User: The target is a DUF4248 domain-containing protein from Bacteroidales.

Target sequence: MKTETTATSVNPKEMPETANSTRIQTYSKSQLATLYLPHIQSASARRTLRSWIAQNTELQAALAQTGYSEKAILLTPAQVGLFFKFLGEP

Starting nanobody, numbered sequentially along the chain: EVKLVESGGGLVQPGGSLRLSCAASGFIDRIITMGWYRQTPGKQRDLVADIMDTGGTDYGDSVKGRFTISRDNTKNTVYLQMNSLKPEDTAVYYCAAIARGGKIKAYWGQGTQVTVSS

The two are predicted to dock like this:
Amino acid sequence: MKTETTATSVNPKEMPETANSTRIQTYSKSQLATLYLPHIQSASARRTLRSWIAQNTELQAALAQTGYSEKAILLTPAQVGLFFKFLGEP
Amino acid sequence: EVKLVESGGGLVQPGGSLRLSCAASGFIDRIITMGWYRQTPGKQRDLVADIMDTGGTDYGDSVKGRFTISRDNTKNTVYLQMNSLKPEDTAVYYCAAIARGGKIKAYWGQGTQVTVSS
Repeated sequence: MKTETTATSVNPKEMPETANSTRIQTYSKSQLATLYLPHIQSASARRTLRSWIAQNTELQAALAQTGYSEKAILLTPAQVGLFFKFLGEP
Repeated sequence: EVKLVESGGGLVQPGGSLRLSCAASGFIDRIITMGWYRQTPGKQRDLVADIMDTGGTDYGDSVKGRFTISRDNTKNTVYLQMNSLKPEDTAVYYCAAIARGGKIKAYWGQGTQVTVSS
């Protein structure tokens, strides 16, 4: 005789959404662009991302406070968070 | 949702011209960029031209000076005038609209074939 676990609602369950969680972490600019535009050649995705930044003055101002540089290859987690906040999550 | 309807592809001789059209409908107030990408078999889609809601444009290096993107804001329609066409321009051309909602999302047309051949 044994104990059953006290599972409360385990039966035919819908699974939680799993496809929309993107972790804030270090990414290269290329990696971030590909998160947003996964079917597009990498250089094209980076050009498109640059155009989106150029349209968003709030994002530009926020990035400036972090020491963001167009020449930097890697983005800090703080910078990535700003992209997600002002452009939307990928 | 955004729906994209493309037209204007076809066969043309080298040196010729074509004009592609793409009309967007649906939740168009959130579109931030519309444009054209092209794809050959086995490759990813490559930027041809895009136009931002602010009016700024960008072009792929291989088409700059020969192709012109424009937008009719009253119809939310973009056009790609393709002049001086070369065999290397042969590809499927996709209209894309990039929209901002809860997430940034790309919407794609069905693609139209452009073939440049003698």

All structures and binding changes here are computed predictions, not measurements.

What does Lys103→Arg do in the binder's CDR3?

Reply: Computed binding stays about the same. Lys103 lies against target Glu89 and hydrogen-bonds to the backbone of target Asn20. Arginine keeps the Glu89 contact, adds a salt bridge to it, and moves the hydrogen bond to the backbone of target Pro90. This appears to be an even trade, so the starting design remains the baseline.

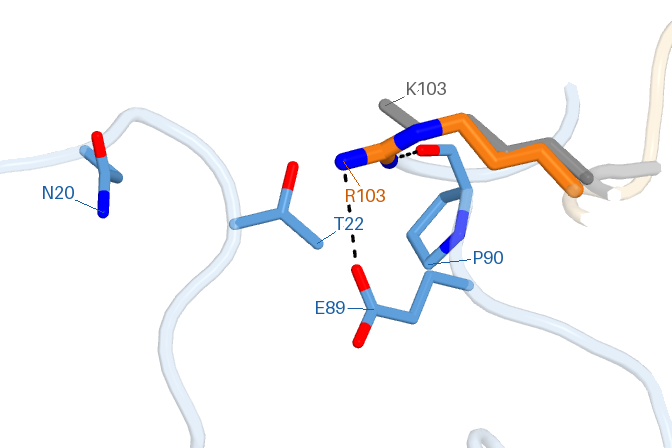
Lys103→Arg, with the old side chain gray, the new one orange, and target Asn20, Thr22, Glu89 and Pro90 blue. Only one of the repeated predictions is pictured each time, with dashes for its possible hydrogen bonds; a bond that most other predictions lack is treated as absent in the text.

User: What about Asp29→Phe in CDR1?

Reply: There is no clear predicted change, and the mutation is not kept. Neither the small acid nor the aromatic ring makes lasting contact with the target, which probably explains why such different chemistry matters so little.

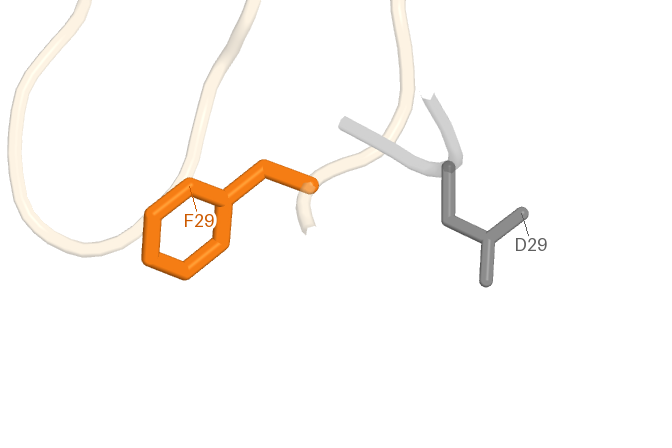
Asp29→Phe, with the old binder laid onto the new pose and no target residue close enough to draw.

User: How does Ile98→Arg + Arg100→His + Ile104→Asn fare?

Reply: It underperforms in silico, so the baseline stands. In the baseline's CDR3, both isoleucines lean on target Trp52, and Ile104 also meets target Tyr36 and Leu87. Binder Arg100 touches that leucine and hydrogen-bonds to the backbone of target Phe86. The variant cannot be placed reliably, so its contacts are unknown. Charged or polar groups plausibly suit this hydrophobic patch poorly, though no mutation is isolated.

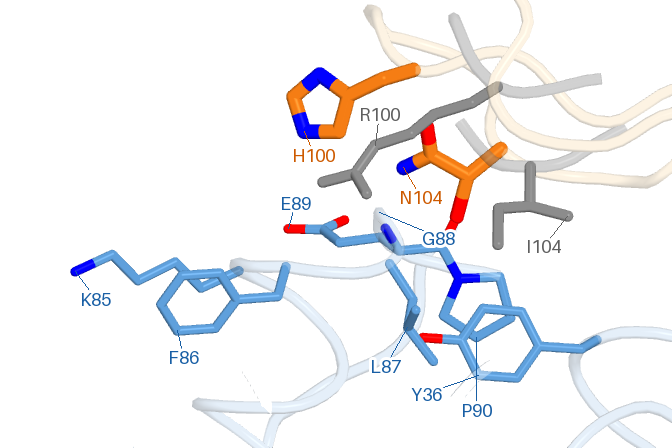
Ile104→Asn and Arg100→His, with target Tyr36 and the stretch from Lys85 to Pro90.

User: And Thr33→Gln + Arg100→Leu + Lys103→Arg?

Reply: This is a large predicted gain and becomes the baseline. In CDR1, Thr33 only grazes target Trp52, whereas the longer glutamine hydrogen-bonds to target Ser51, Trp52 and Gln55. Binder Leu100 gives up the bond to target Phe86 and just brushes Leu87. Binder Arg103 rests on target Gly88 and bonds to the Glu89 backbone.

Binder Ile104 also switches its backbone pairing from target Glu89 to Leu87, and framework Arg45 settles against target Ile40. A better-seated CDR3 may contribute, but the credit belongs to the combination.

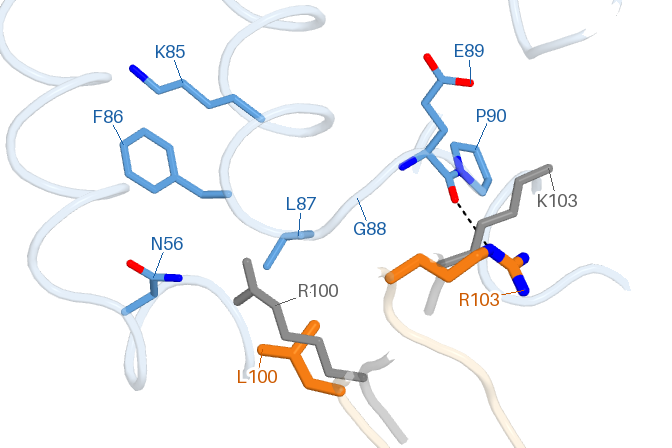
Lys103→Arg and Arg100→Leu, with target residues including Phe86, Leu87, Gly88 and Glu89.

User: What happens with Gly101→Asp?

Reply: Computed binding goes up sharply, and the mutation joins the baseline. Neither residue at this CDR3 position holds a target contact, so the effect looks indirect. Binder Ile32 now meets target Trp52, and the backbones of binder Ile32 and Asp53 hydrogen-bond to target Gln55. Replacing flexible glycine may favor a loop shape that seats its neighbors better, although the contacts do not establish that.

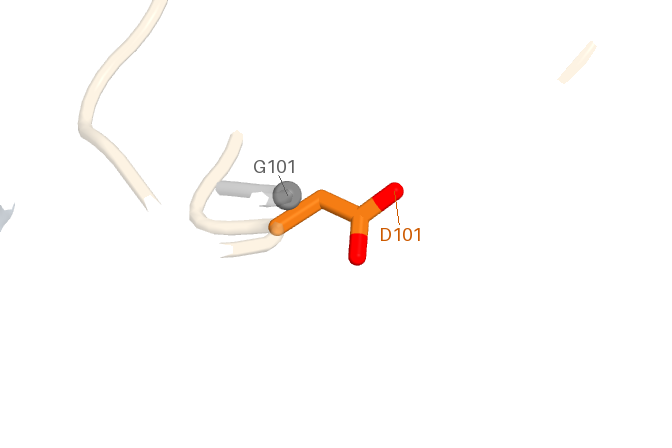
Gly101→Asp, with no target residue near enough to show.

User: What does Tyr59→Arg do in CDR2?

Reply: It performs about like the baseline in silico and is set aside. Both residues hydrogen-bond to target Arg47 through their backbone, an interaction that needs no particular side chain.

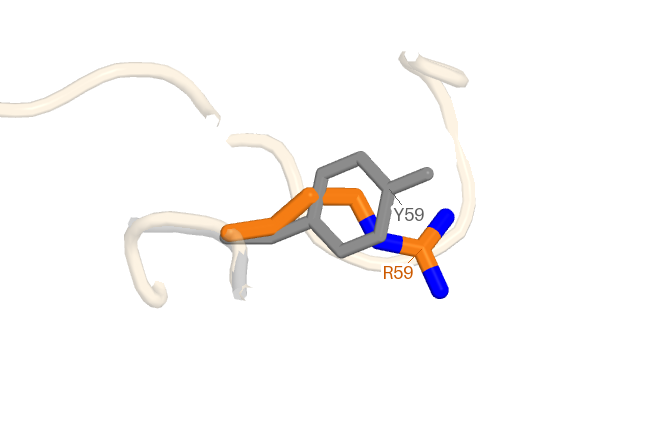
Tyr59→Arg, with the old binder superimposed on the new pose and no target residue within drawing range.

User: How about Ile104→Leu?

Reply: This variant is expected to be a much weaker binder, so isoleucine stays. Ile104 nestles among target Tyr36, Trp52 and Leu87 while pairing with the Leu87 backbone. With leucine, no dependable binding arrangement emerges. The two side chains match in size and are both hydrophobic, but isoleucine branches closer to the backbone, suggesting that this site is selective about shape.

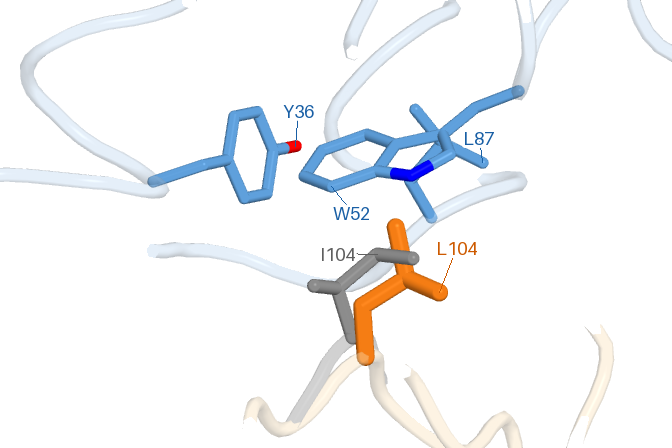
Ile104→Leu, with the variant laid onto the earlier pose beside target Tyr36, Trp52 and Leu87.

User: And Ile98→Phe?

Reply: It outperforms the baseline in silico and is carried forward. Isoleucine contacts only target Trp52, while the larger ring also reaches target Leu37 and Thr48, probably filling the space between them more fully. In CDR2, Asp50 gains a hydrogen bond to target Ser51, and Asp58 a salt bridge to target Arg50. These additions apparently outweigh binder Gln33 losing its bond to target Ser51 and binder Ile104 losing touch with target Tyr36.

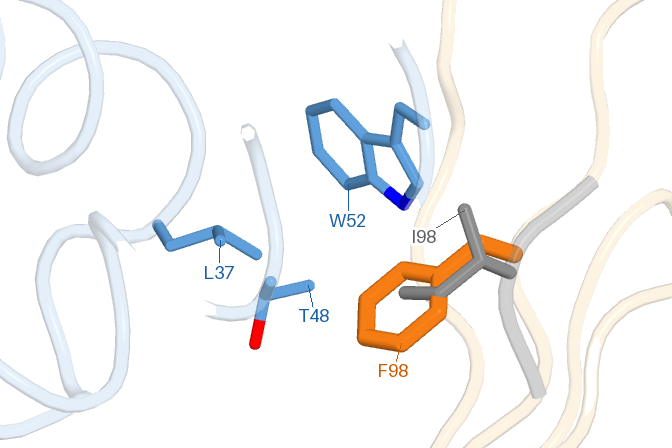
Ile98→Phe, with target Leu37, Thr48 and Trp52.

User: What comes of Gln33→Tyr + Met52→Ser + Asp58→Tyr?

Reply: It is a predicted loss, leaving the baseline in place. Binder Tyr33 trades the bond to target Gln55 for one to Thr48, and lies against target Thr48, Ser51 and Trp52. In CDR2, the small Ser52 retains methionine's contact with target Gln55 but not Ser51. Binder Tyr58 touches target Arg47 but, being neutral, forfeits the salt bridges to it and Arg50.

Binder Tyr59 and Asp61 also release target Arg47, and binder Asp53 releases target Gln55. Lost charge pairing is a plausible cause, though the mutations are not separated.

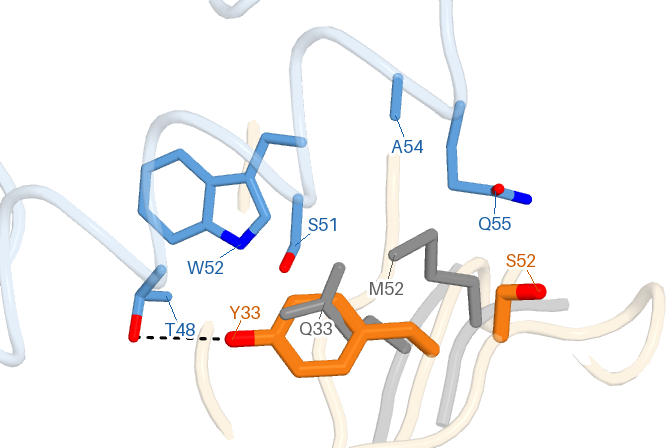
Gln33→Tyr and Met52→Ser, with target Thr48, Ser51, Trp52, Ala54 and Gln55.

User: What does Gln33→Ala do by itself?

Reply: Predicted binding is essentially unchanged, and the baseline keeps glutamine. Alanine makes no lasting contact. Target Gln55 loses its hydrogen bonds to this side chain and to the backbones of binder Ile32 and Asp53, while Ile32 presses against it instead. Those bonds therefore seem dispensable in this setting.

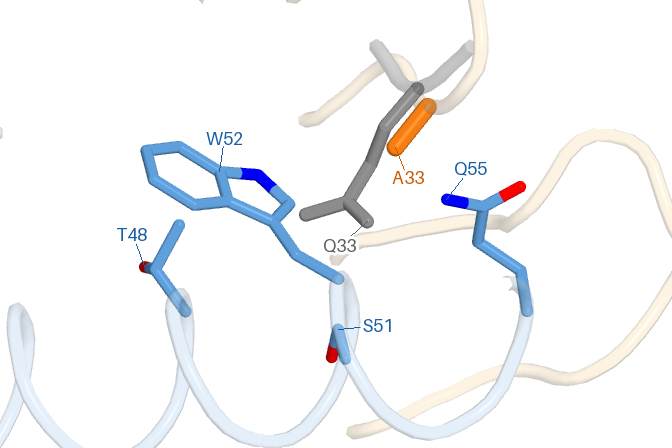
Gln33→Ala, with target Thr48, Ser51, Trp52 and Gln55.

User: How does Gln33→Asn + Met52→Phe + Thr54→Ser compare?

Reply: Computed binding goes down, so none is kept. The shorter Asn33 bonds to target Trp52 instead of Gln55. Binder Phe52 adds target Trp52 to methionine's contacts, and binder Ser54 hydrogen-bonds to target Gln55, which threonine only skims. However, binder Asp50 loses target Ser51, and the binder's backbone bonds to Gln55 disappear. The rigid ring may fit this helix less well than flexible methionine, but its effect is not isolated.

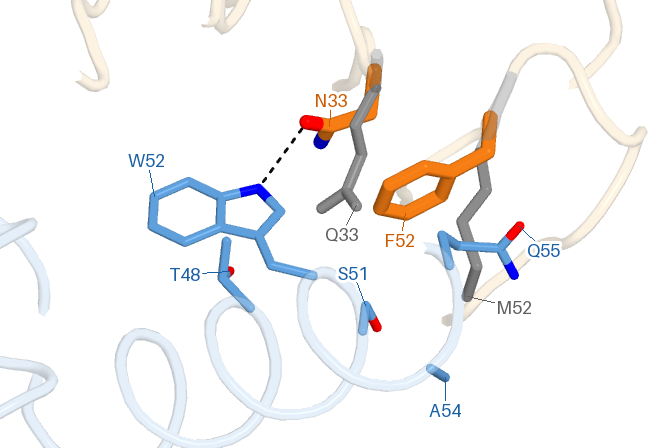
Met52→Phe and Gln33→Asn, with target Thr48, Ser51, Trp52, Ala54 and Gln55.

User: What about Thr54→Gln + Leu100→Asp + Ile104→Phe?

Reply: The variant is expected to be a weaker binder and is dropped. Binder Gln54 makes no consistent contact. Binder Asp100 still lies against target Leu87, placing a charge where leucine offers a hydrophobic surface. The bulky Phe104 keeps target Trp52 but leaves Leu87 for Tyr36 and Gly88, and its backbone pairing shifts to target Glu89. Poorer engagement of Leu87 may explain the loss, despite a new salt bridge from binder Arg103 to target Glu89.

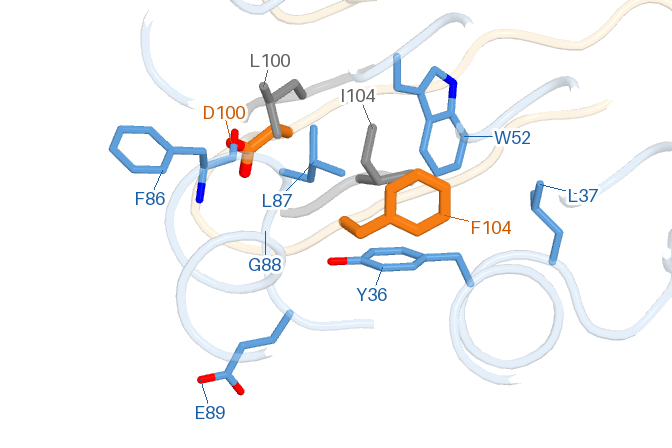
Ile104→Phe and Leu100→Asp, with target residues including Tyr36, Trp52, Leu87, Gly88 and Glu89.

User: What does Tyr59→Arg do on the current baseline?

Reply: Computed binding again holds level, and tyrosine stays. The backbone bond to target Arg47 persists, and the arginine side chain adds no contact.

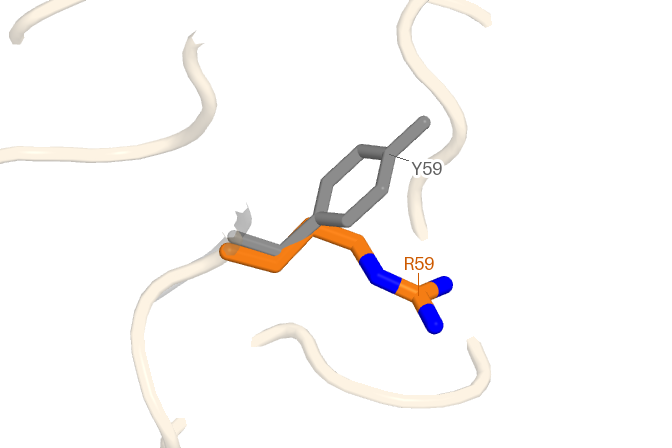
Tyr59→Arg, with no target residue close enough to appear.

User: And Met52→Phe + Gly56→Ser + Ile104→Leu?

Reply: It underperforms by a wide margin in silico, so the baseline holds. Binder Phe52 keeps the contacts with target Ser51 and Gln55, and Ser56 in CDR2 adds only a glancing touch on the latter. Binder Leu104 retains target Trp52 but loses both packing and backbone pairing with target Leu87. The bond from binder Asp50 to target Ser51 also goes. Ile104→Leu is the likeliest cause, given its large predicted loss alone on an earlier baseline.

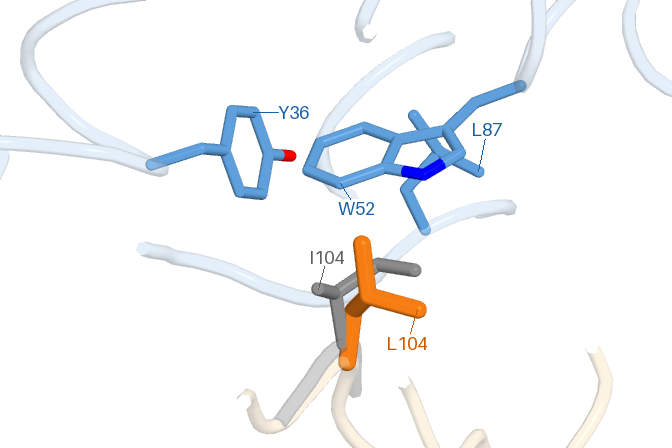
Ile104→Leu, with target Tyr36, Trp52 and Leu87.

User: How does Gln33→Leu + Asp50→Gln + Phe98→Leu turn out?

Reply: It is a large predicted loss and is not adopted. In the baseline, Gln33 and Asp50 bond to target Gln55 and Ser51 respectively, while Phe98 spans target Leu37, Thr48 and Trp52. The variant's placement is too uncertain to read contacts from. Since alanine is tolerated at binder position 33, losing the ring or the acid may matter more, although leucine at 33 could bring its own problems.

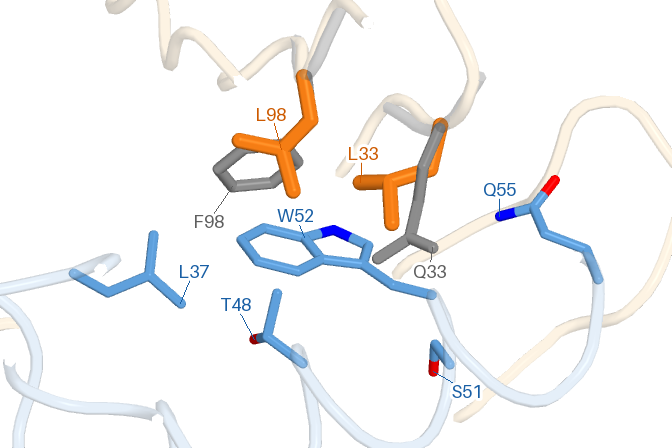
Phe98→Leu and Gln33→Leu, laid onto the earlier pose with target Leu37, Thr48, Ser51, Trp52 and Gln55.

User: What happens with Gln33→Asn + Met52→Phe + Asp53→Leu?

Reply: Computed binding falls, and the baseline is retained. Binder Asn33 again bonds to target Trp52 instead of Gln55, and binder Phe52 extends onto that tryptophan. Leu53 in CDR2 loses the backbone bond to target Gln55, although binder Thr54 gains a bond there. Binder Asp50 and Asp58 lose target Ser51 and Arg50 respectively. The recurring Asn33 and Phe52 pair may unsettle CDR2, but neither can be blamed alone.

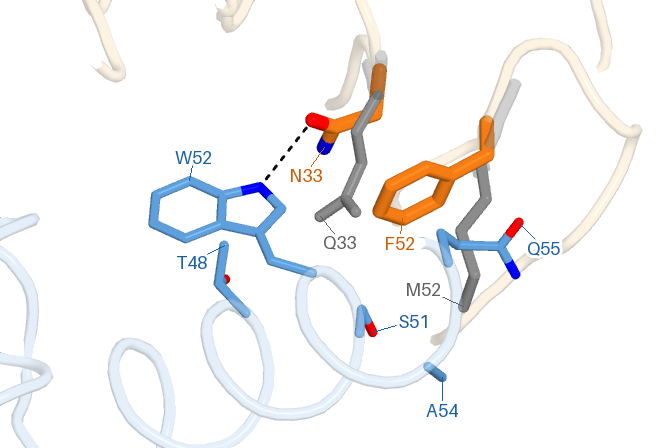
Met52→Phe and Gln33→Asn, beside target Thr48, Ser51, Trp52, Ala54 and Gln55.

User: Which design is best overall, and what does this target want from a binder?

Reply: The best carries Thr33→Gln + Ile98→Phe + Arg100→Leu + Gly101→Asp + Lys103→Arg. It has a confidently modelled interface and is expected to be a much stronger binder than the start.

Final sequence: EVKLVESGGGLVQPGGSLRLSCAASGFIDRIIQMGWYRQTPGKQRDLVADIMDTGGTDYGDSVKGRFTISRDNTKNTVYLQMNSLKPEDTAVYYCAAFALDGRIKAYWGQGTQVTVSS

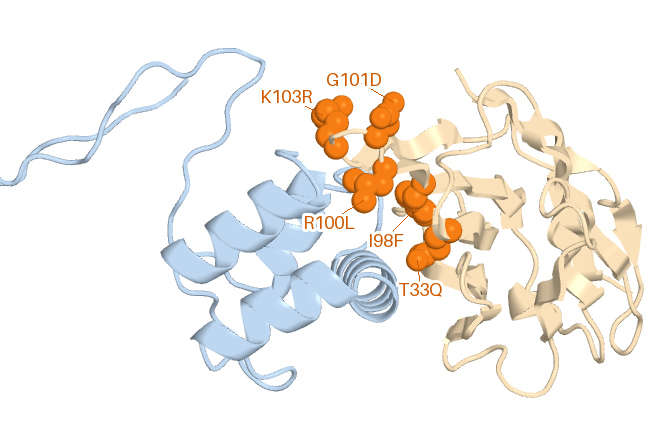
The final complex, with the target pale blue, the binder pale orange and side chains that differ from the start as orange spheres.

The predictions favor a closely fitted hydrophobic CDR3, with aromatic Phe98 against target Leu37, Thr48 and Trp52, and beta-branched Ile104 against target Trp52 and Leu87. They also favor aspartate over glycine at binder position 101, apparently indirectly. Binder Leu100 and Arg103 cover target Leu87 to Glu89, though their benefit appears only in combination.

In CDR2, the favored pattern is flexible Met52 beside target Ser51 and Gln55, Asp50 bonding to that serine, and acidic Asp58 facing target Arg47 and Arg50, helped at Arg47 by framework Asp61. Framework Tyr37, Gln44, Arg45, Leu47 and Trp108 engage the target from His39 to Thr48, but their preferences are untested.

Binder positions 29 and 59 tolerate the replacements tried, and 33 accepts alanine. The predictions argue most directly against leucine at 104. They also disfavor combinations that make the hydrophobic CDR3 contacts polar, shrink Phe98, replace Met52 or remove the CDR2 acids.